What a nanobody needs to hold the ABM domain-containing protein of Pseudoalteromonas

The target is the ABM domain-containing protein from Pseudoalteromonas, and the binder is a nanobody.

Target sequence: MSTNYVEIATFKLANGVTEADFLEQNEHFMAYIKAQPGLLYRSVSKHADSGVYTDLVYWNTLDDAKRVQAAFEHEPVCQQFAALIDKDSLSLALTEVVAQTPCSE

Starting nanobody, the first baseline: QVQLQESGGGLVQAGGSLRLSCAASGTILLIKRTGWYRQAPGKERELVASIRNSGSTNYADSVKGRFTISRDNAKNTVYLQMNSLKPEDTAVYYCAVRLAFRPVDEGEATYWGQGTQVTVSS

In silico complex, binder last:
Amino acid sequence: MSTNYVEIATFKLANGVTEADFLEQNEHFMAYIKAQPGLLYRSVSKHADSGVYTDLVYWNTLDDAKRVQAAFEHEPVCQQFAALIDKDSLSLALTEVVAQTPCSE
Amino acid sequence: QVQLQESGGGLVQAGGSLRLSCAASGTILLIKRTGWYRQAPGKERELVASIRNSGSTNYADSVKGRFTISRDNAKNTVYLQMNSLKPEDTAVYYCAVRLAFRPVDEGEATYWGQGTQVTVSS
């Protein structure tokens, strides 16, 4: 029985990092993520008033999510993405999807 | 996979100064926080000073005004400048880092150096 998981990250950008800088590096990170087995969907959104970003990544299985979380220690593109983030602001959770809308497309 | 190398410890007379260094290598882009801790014989290891990736600092009350933590990003090195040293500051001083972006089931990892002895004679 396959259970989907969502990785939820919230964060602010590091001092001196603009949204343009972040989005540029995010394109490199997006290319990496898209190539990973088990990726279902990813979006990054921003709360305009607070400047807090929310990065949502849907994975096919828990192991898929854990493998990519562990990759941060080894993959330069993950580390370069992480360098743009205020790490004291980071909240990271990995939760089980218990309901979602179907995609009819 | 962070490696930490402390240096700068030694023997100094009361009132003197020492500067400790902690050079980091490996997975340094994930470092969230670097701290200096100390452990005197028969006592618990205690936080002395810390510096966050943002640059903000925190100090134990016992060292505030005498010790300064700072970072040189080009050298990936964190320093502890210790002034007005007292015999009570005698301890093994440890550098430690906390990493972000760890798998959620592993929690925040702390990596420790081997320690450097500081001895303050009266």

Nothing here was measured in a laboratory: the structures and the effects on binding are all computational predictions.

What happens if the binder changes I to V at position 31, F to H at position 101 and P to F at position 103? I31, in the first binding loop (CDR1), only grazes the target's K87. F101 and P103 are in the third loop (CDR3): F101 lies among the target's F72, A82, I85 and L90, and P103 rests on Q69 and A70. The candidate scores far below the baseline, which stays as it is. The model finds no settled placement for it, so no new contacts can be read. One plausible reason is that histidine, more polar than phenylalanine, suits that greasy pocket poorly, but the three changes are not separated.

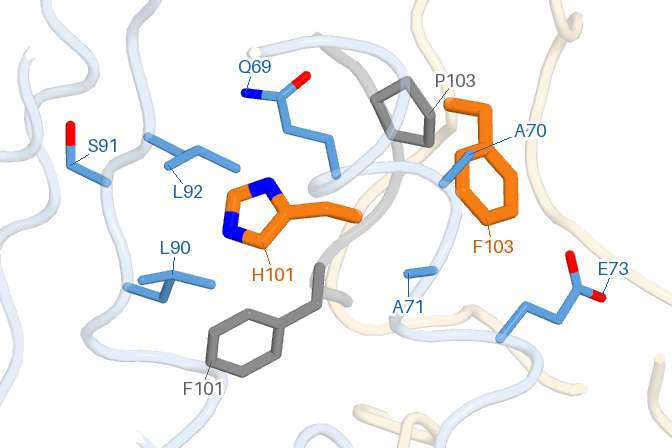
F to H at position 101 and P to F at position 103, with the candidate laid onto the earlier design's pose; old side chains are gray, new ones orange, and the target's Q69, A70, A71, E73, L90, S91 and L92 blue. The close-ups each come from a single predicted structure, whose polar contacts are dashed; only those that persist from model to model count as bonds in the text.

Can the binder take L to P at position 30, F to W at position 101 and V to I at position 104? L30, in CDR1, touches the target's F72 and Q79. F101 sits in its pocket as before, while V104, in CDR3, lies against L92, A93 and L94 and hydrogen-bonds to Q69 through its backbone. This candidate is predicted to bind far worse, and the baseline is kept. Again the pose is unsettled. Tryptophan is aromatic like phenylalanine but bulkier, so size may be the trouble, though any of the three changes could be responsible.

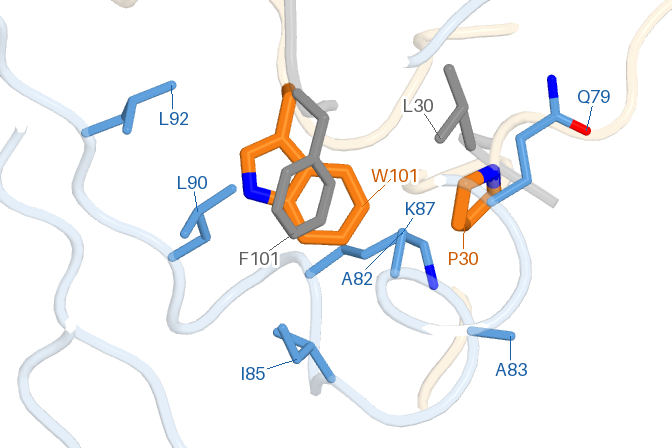
L to P at position 30 and F to W at position 101, with the candidate laid onto the earlier design's pose, near the target's Q79, A82, A83, I85, K87, L90 and L92.

What if L becomes N at position 29 and V becomes D at position 104? In the baseline, L29 of CDR1 rests on the target's Q79 and A83 and makes a backbone hydrogen bond to K87; V104 has the contacts just described. The candidate is superior by the score and becomes the new baseline. N29 now only brushes K87, but D104 hydrogen-bonds to S91 and to the backbone of L92, and its own backbone pairs with that of L92. The likely gain is a polar side chain meeting polar partners on the target's strand, although the change at position 29 came along with it.

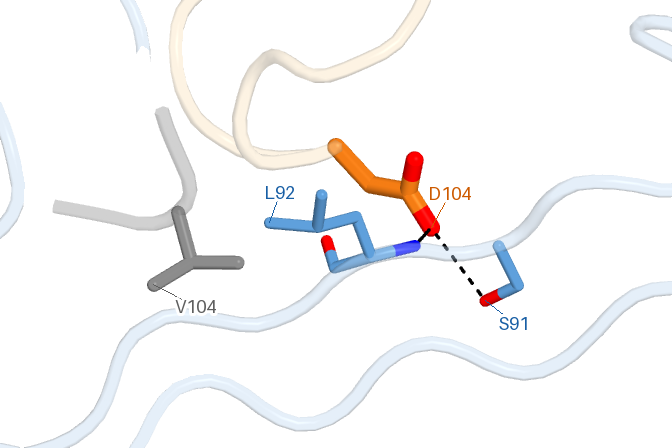
V to D at position 104, with the old binder laid onto the new pose, beside the target's S91 and L92.

How does the binder respond to T to K at position 27 and D to Y at position 104? T27, in CDR1, touches the target's E73, and D104 holds S91 and L92. The candidate is expected to be a far weaker binder, so the baseline stands. No reliable pose emerges. Lysine should tolerate an acidic neighbor such as E73, so losing the small, charged D104 is the likelier cause, but this pair cannot prove it.

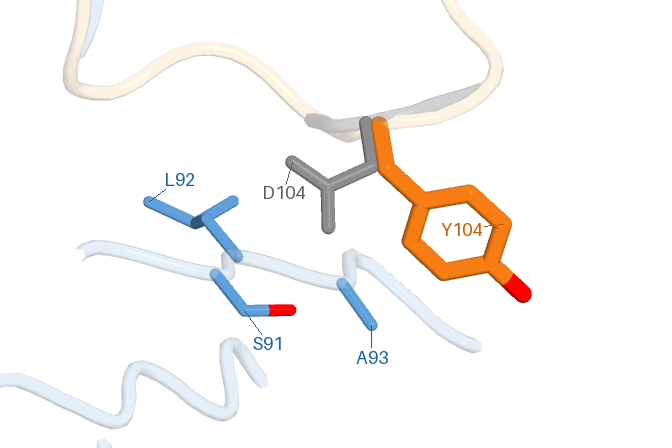
D to Y at position 104, near the target's S91, L92 and A93.

Would L to E at position 30 and R to Y at position 52 suit this surface? L30 now lies against the target's F72 and E73, while R52, in the second loop (CDR2), has only a faint contact with D88. By the score the candidate is far inferior, and the baseline remains. Its placement is not resolved. Glutamate puts a negative charge where leucine met a greasy ring and another acid, which is a reasonable explanation, with the share of R52 unknown.

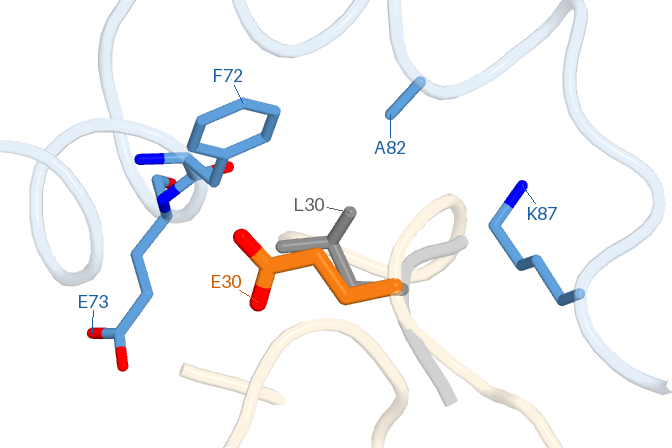
L to E at position 30, near the target's F72, E73, A82 and K87.

What do N to Y at position 53 and R to W at position 102 do? N53, in CDR2, hydrogen-bonds to the target's D88 through its backbone, and R102, in CDR3, forms a salt bridge with E73. The candidate scores below the baseline and is not carried forward. Y53 keeps the backbone bond, but W102 leaves E73 and leans on Q69; the binder's E106 gains a salt bridge with K66. Tryptophan has no charge to offer E73, which probably costs more than the new contacts return.

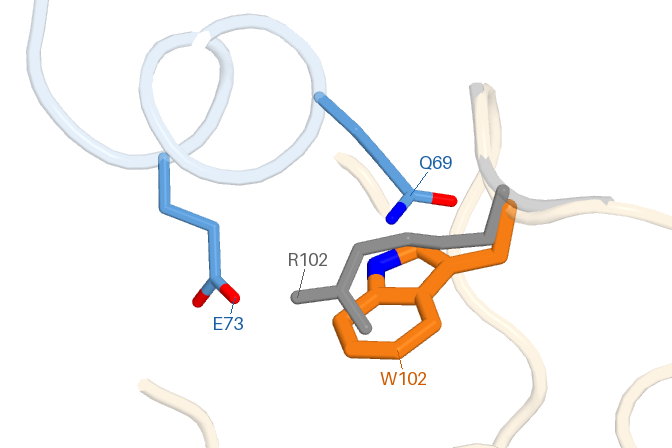
R to W at position 102, near the target's Q69 and E73.

Can CDR2 be recast with R to N at position 52 and S to R at position 54? R52 scarcely meets the target's D88, while S54 hydrogen-bonds to it through both backbone and side chain. The candidate is predicted to bind better and becomes the baseline. N52 now rests on D88, R54 adds a salt bridge with D86, and N53 gains a side-chain hydrogen bond to D88. A positive charge beside two acids may help, but the two changes arrive together and neither can claim the gain.

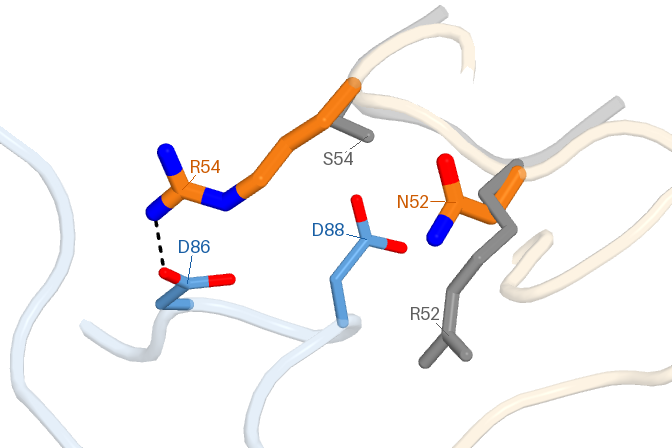
R to N at position 52 and S to R at position 54, beside the target's D86 and D88.

What follows from L to Y at position 30 and D to K at position 104? L30 touches the target's F72 and E73, and D104 holds S91 and L92. The candidate is expected to bind far more weakly, leaving the baseline in place. The model does not settle on a pose. Both new side chains are larger than the old ones, and K104 also reverses the charge; either could be the fault.

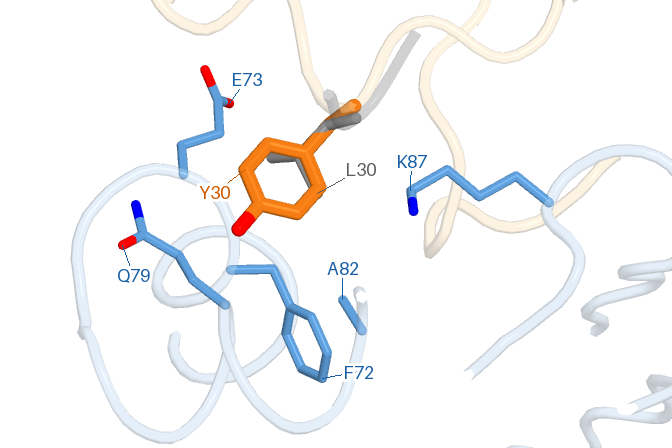
L to Y at position 30, near the target's F72, E73, Q79, A82 and K87.

Is there room for L to F at position 30, R to V at position 54 and P to F at position 103? L30 still meets the target's F72 and E73, R54 pairs with D86 and D88, and P103 lies on Q69, L92 and L94. The candidate falls far below the baseline in score and is dropped. F30 and F103 do find broad contacts, F30 with F72, Q79 and A82, and F103 with E7, Q69, L92, A93 and L94. V54, however, hardly meets D88, and N53 loses its hydrogen bonds there. Valine cannot form R54's salt bridge, so extra greasy contact may not make up for the lost polar hold.

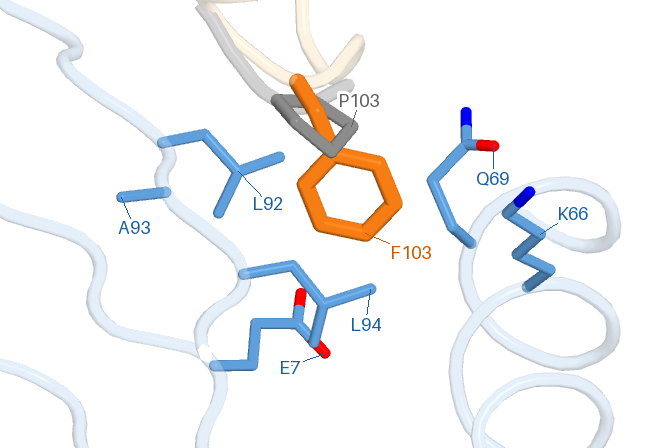
P to F at position 103, near the target's E7, K66, Q69, L92, A93 and L94.

What about D to K at position 104 with Y to H at position 111? D104 is bonded to the target's S91 and L92, and Y111, in CDR3, rests on E73 and hydrogen-bonds to it. The candidate is far inferior by the score, and the baseline holds. K104 keeps only the backbone pairing with L92, while H111 keeps its hydrogen bond to E73 but not the wider contact. The lost side-chain bonds of D104 are the clearest deficit.

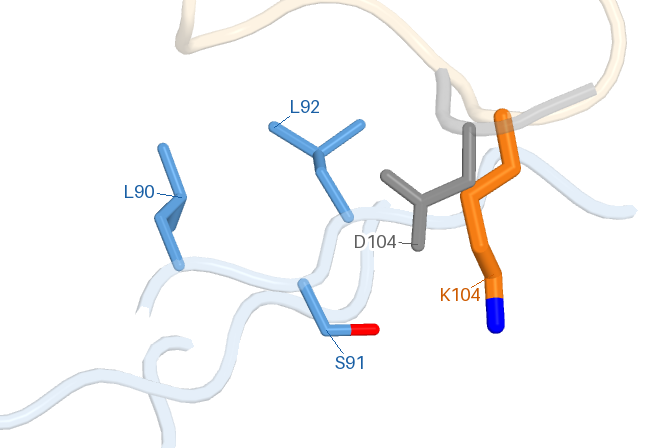
D to K at position 104, near the target's L90, S91 and L92.

How do L to K at position 30, R to Y at position 54 and Y to F at position 111 fare together? The old residues touch the target's F72 and E73, D86 and D88, and E73, respectively. The prediction is for much worse binding, and the baseline does not move. No dependable pose is found. Y54 lacks arginine's charge and F111 lacks tyrosine's hydroxyl, so polar links to the target's acids are probably lost.

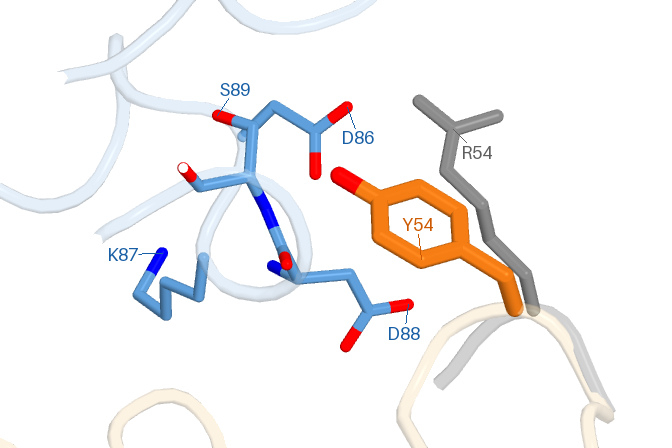
R to Y at position 54, with the candidate laid onto the earlier design's pose, near the target's D86, K87, D88 and S89.

Do T to I at position 27 and N to H at position 53 help? T27 touches the target's E73; N53 rests on D88 and hydrogen-bonds to it through backbone and side chain. The candidate is expected to be a weaker binder and is set aside. I27 moves to Q79, H53 keeps only its backbone bond, and F101 loses touch with K87. The missing side-chain bond to D88 is a plausible cost, though I27 may share the blame.

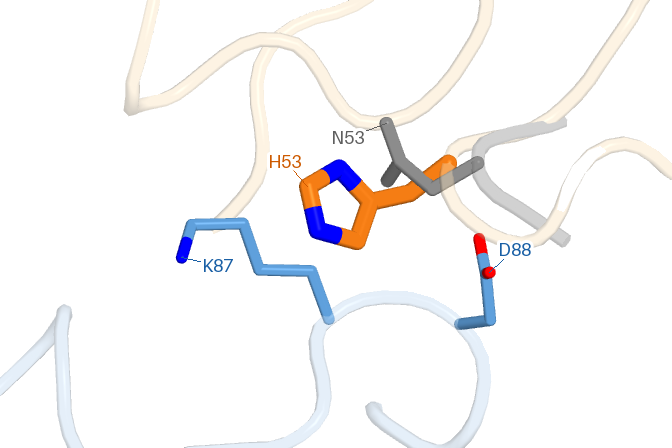
N to H at position 53, near the target's K87 and D88.

What if L to Y at position 30 and R to Y at position 54 are made as a pair? L30 sits by the target's F72 and E73, and R54 bridges to D86. This candidate also scores far lower, and the baseline is unchanged. Its pose is unresolved. Two uncharged aromatic rings replace a compact greasy side chain and a positive charge, and the pair does not show which loss matters more.

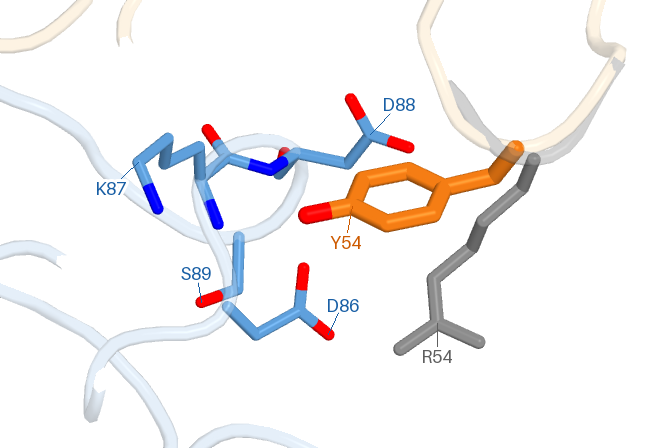
R to Y at position 54, with the candidate laid onto the earlier design's pose, near the target's D86, K87, D88 and S89.

What do N to L at position 29, R to S at position 54 and T to H at position 110 bring? N29 only brushes the target's K87, R54 holds D86 and D88, and T110, in CDR3, has no steady contact. The candidate is superior by the score and becomes the baseline. L29 rests on Q79 again, and S54 gives up the salt bridge but hydrogen-bonds to D88 through backbone and side chain. H110 touches nothing steadily. The contacts do not fully explain the gain, but they suggest that R54's charge is not essential.

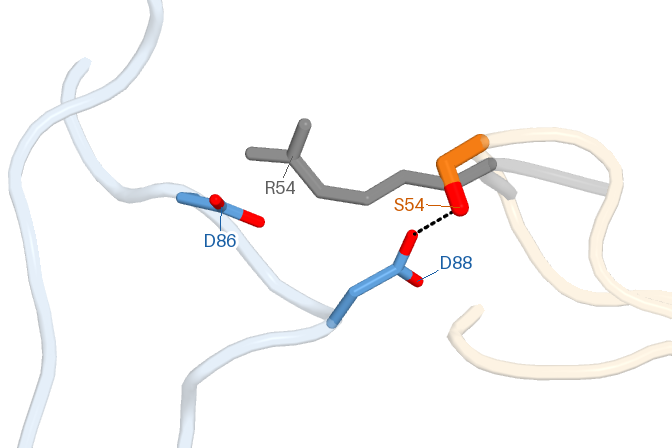
R to S at position 54, beside the target's D86 and D88.

Could L to G at position 30, N to T at position 52 and S to K at position 54 add anything? L30 lies on the target's F72 and E73, N52 rests on D88, and S54 hydrogen-bonds to D88. The candidate is predicted to bind far worse, so the baseline stays. K54 gains a salt bridge with D86 and T52 a hydrogen bond to D88, yet G30 just grazes K87. Glycine has no side chain to cover F72, a likely loss that the added charge does not repair.

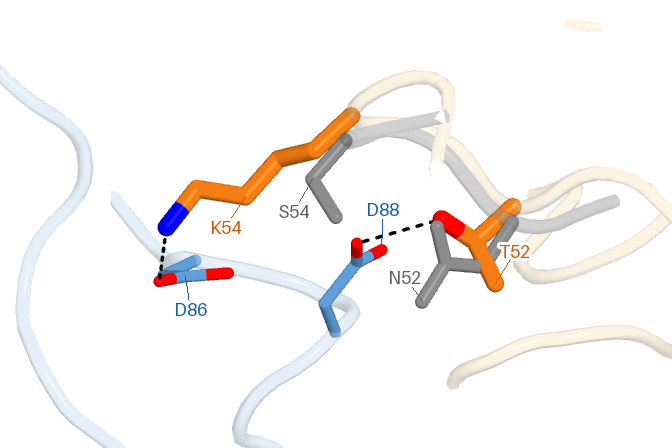
N to T at position 52 and S to K at position 54, beside the target's D86 and D88.

What happens with N to Q at position 53 and F to I at position 101? N53 hydrogen-bonds to the target's D88 through backbone and side chain, and F101 fills the space among F72, A82, I85, K87 and L90. The candidate scores far below the baseline, which is kept. No firm pose is predicted. Isoleucine is greasy but smaller and not aromatic, so it may fill the pocket poorly; Q53 could also contribute.

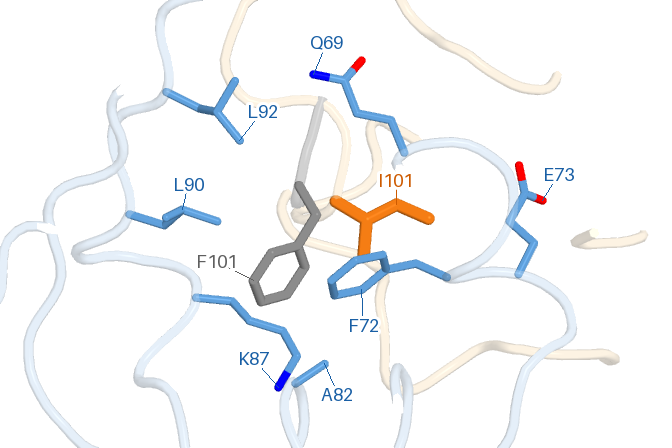
F to I at position 101, with the candidate laid onto the earlier design's pose, near the target's Q69, F72, E73, A82, K87, L90 and L92.

Which design stands at the end? It is the one that brought in L29, S54 and H110:

Final nanobody: QVQLQESGGGLVQAGGSLRLSCAASGTILLIKRTGWYRQAPGKERELVASINNSGSTNYADSVKGRFTISRDNAKNTVYLQMNSLKPEDTAVYYCAVRLAFRPDDEGEAHYWGQGTQVTVSS

It scores far above the starting design, and the model is confident of its interface. Since positions 29 and 54 have returned to their original residues, it differs from the start only by N52, D104 and H110.

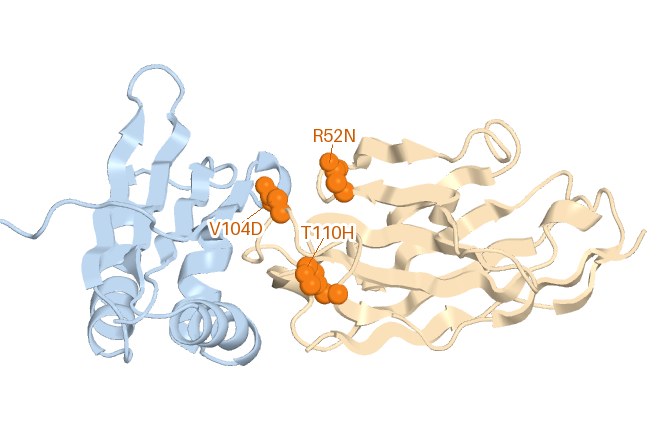
The whole final complex, with the target pale blue, the binder pale orange and the side chains that differ from the start shown as orange spheres.

So what does this target want from a binder? The predictions favor a greasy core with polar contacts around it. Position 101 calls for phenylalanine among F72, A82, I85, K87 and L90; histidine, tryptophan and isoleucine all came with large losses. Position 30 favors leucine against F72 and E73, since every replacement tried, whether greasy, polar, charged or absent, did badly. Position 104 favors aspartate, whose side chain meets S91 and the backbone of L92; tyrosine and lysine are best avoided there. Around D88, asparagine at 52 and 53 and serine at 54 serve well; arginine at 54 is workable, but valine, tyrosine and lysine appeared only in poor candidates. Near E73, arginine at 102 and tyrosine at 111 look worth keeping, as does proline at 103 beside Q69, L92 and L94. Most of these changes were made in company, so each preference is a strong hint rather than an isolated result, and H110, which has no steady contact, may be no more than a passenger.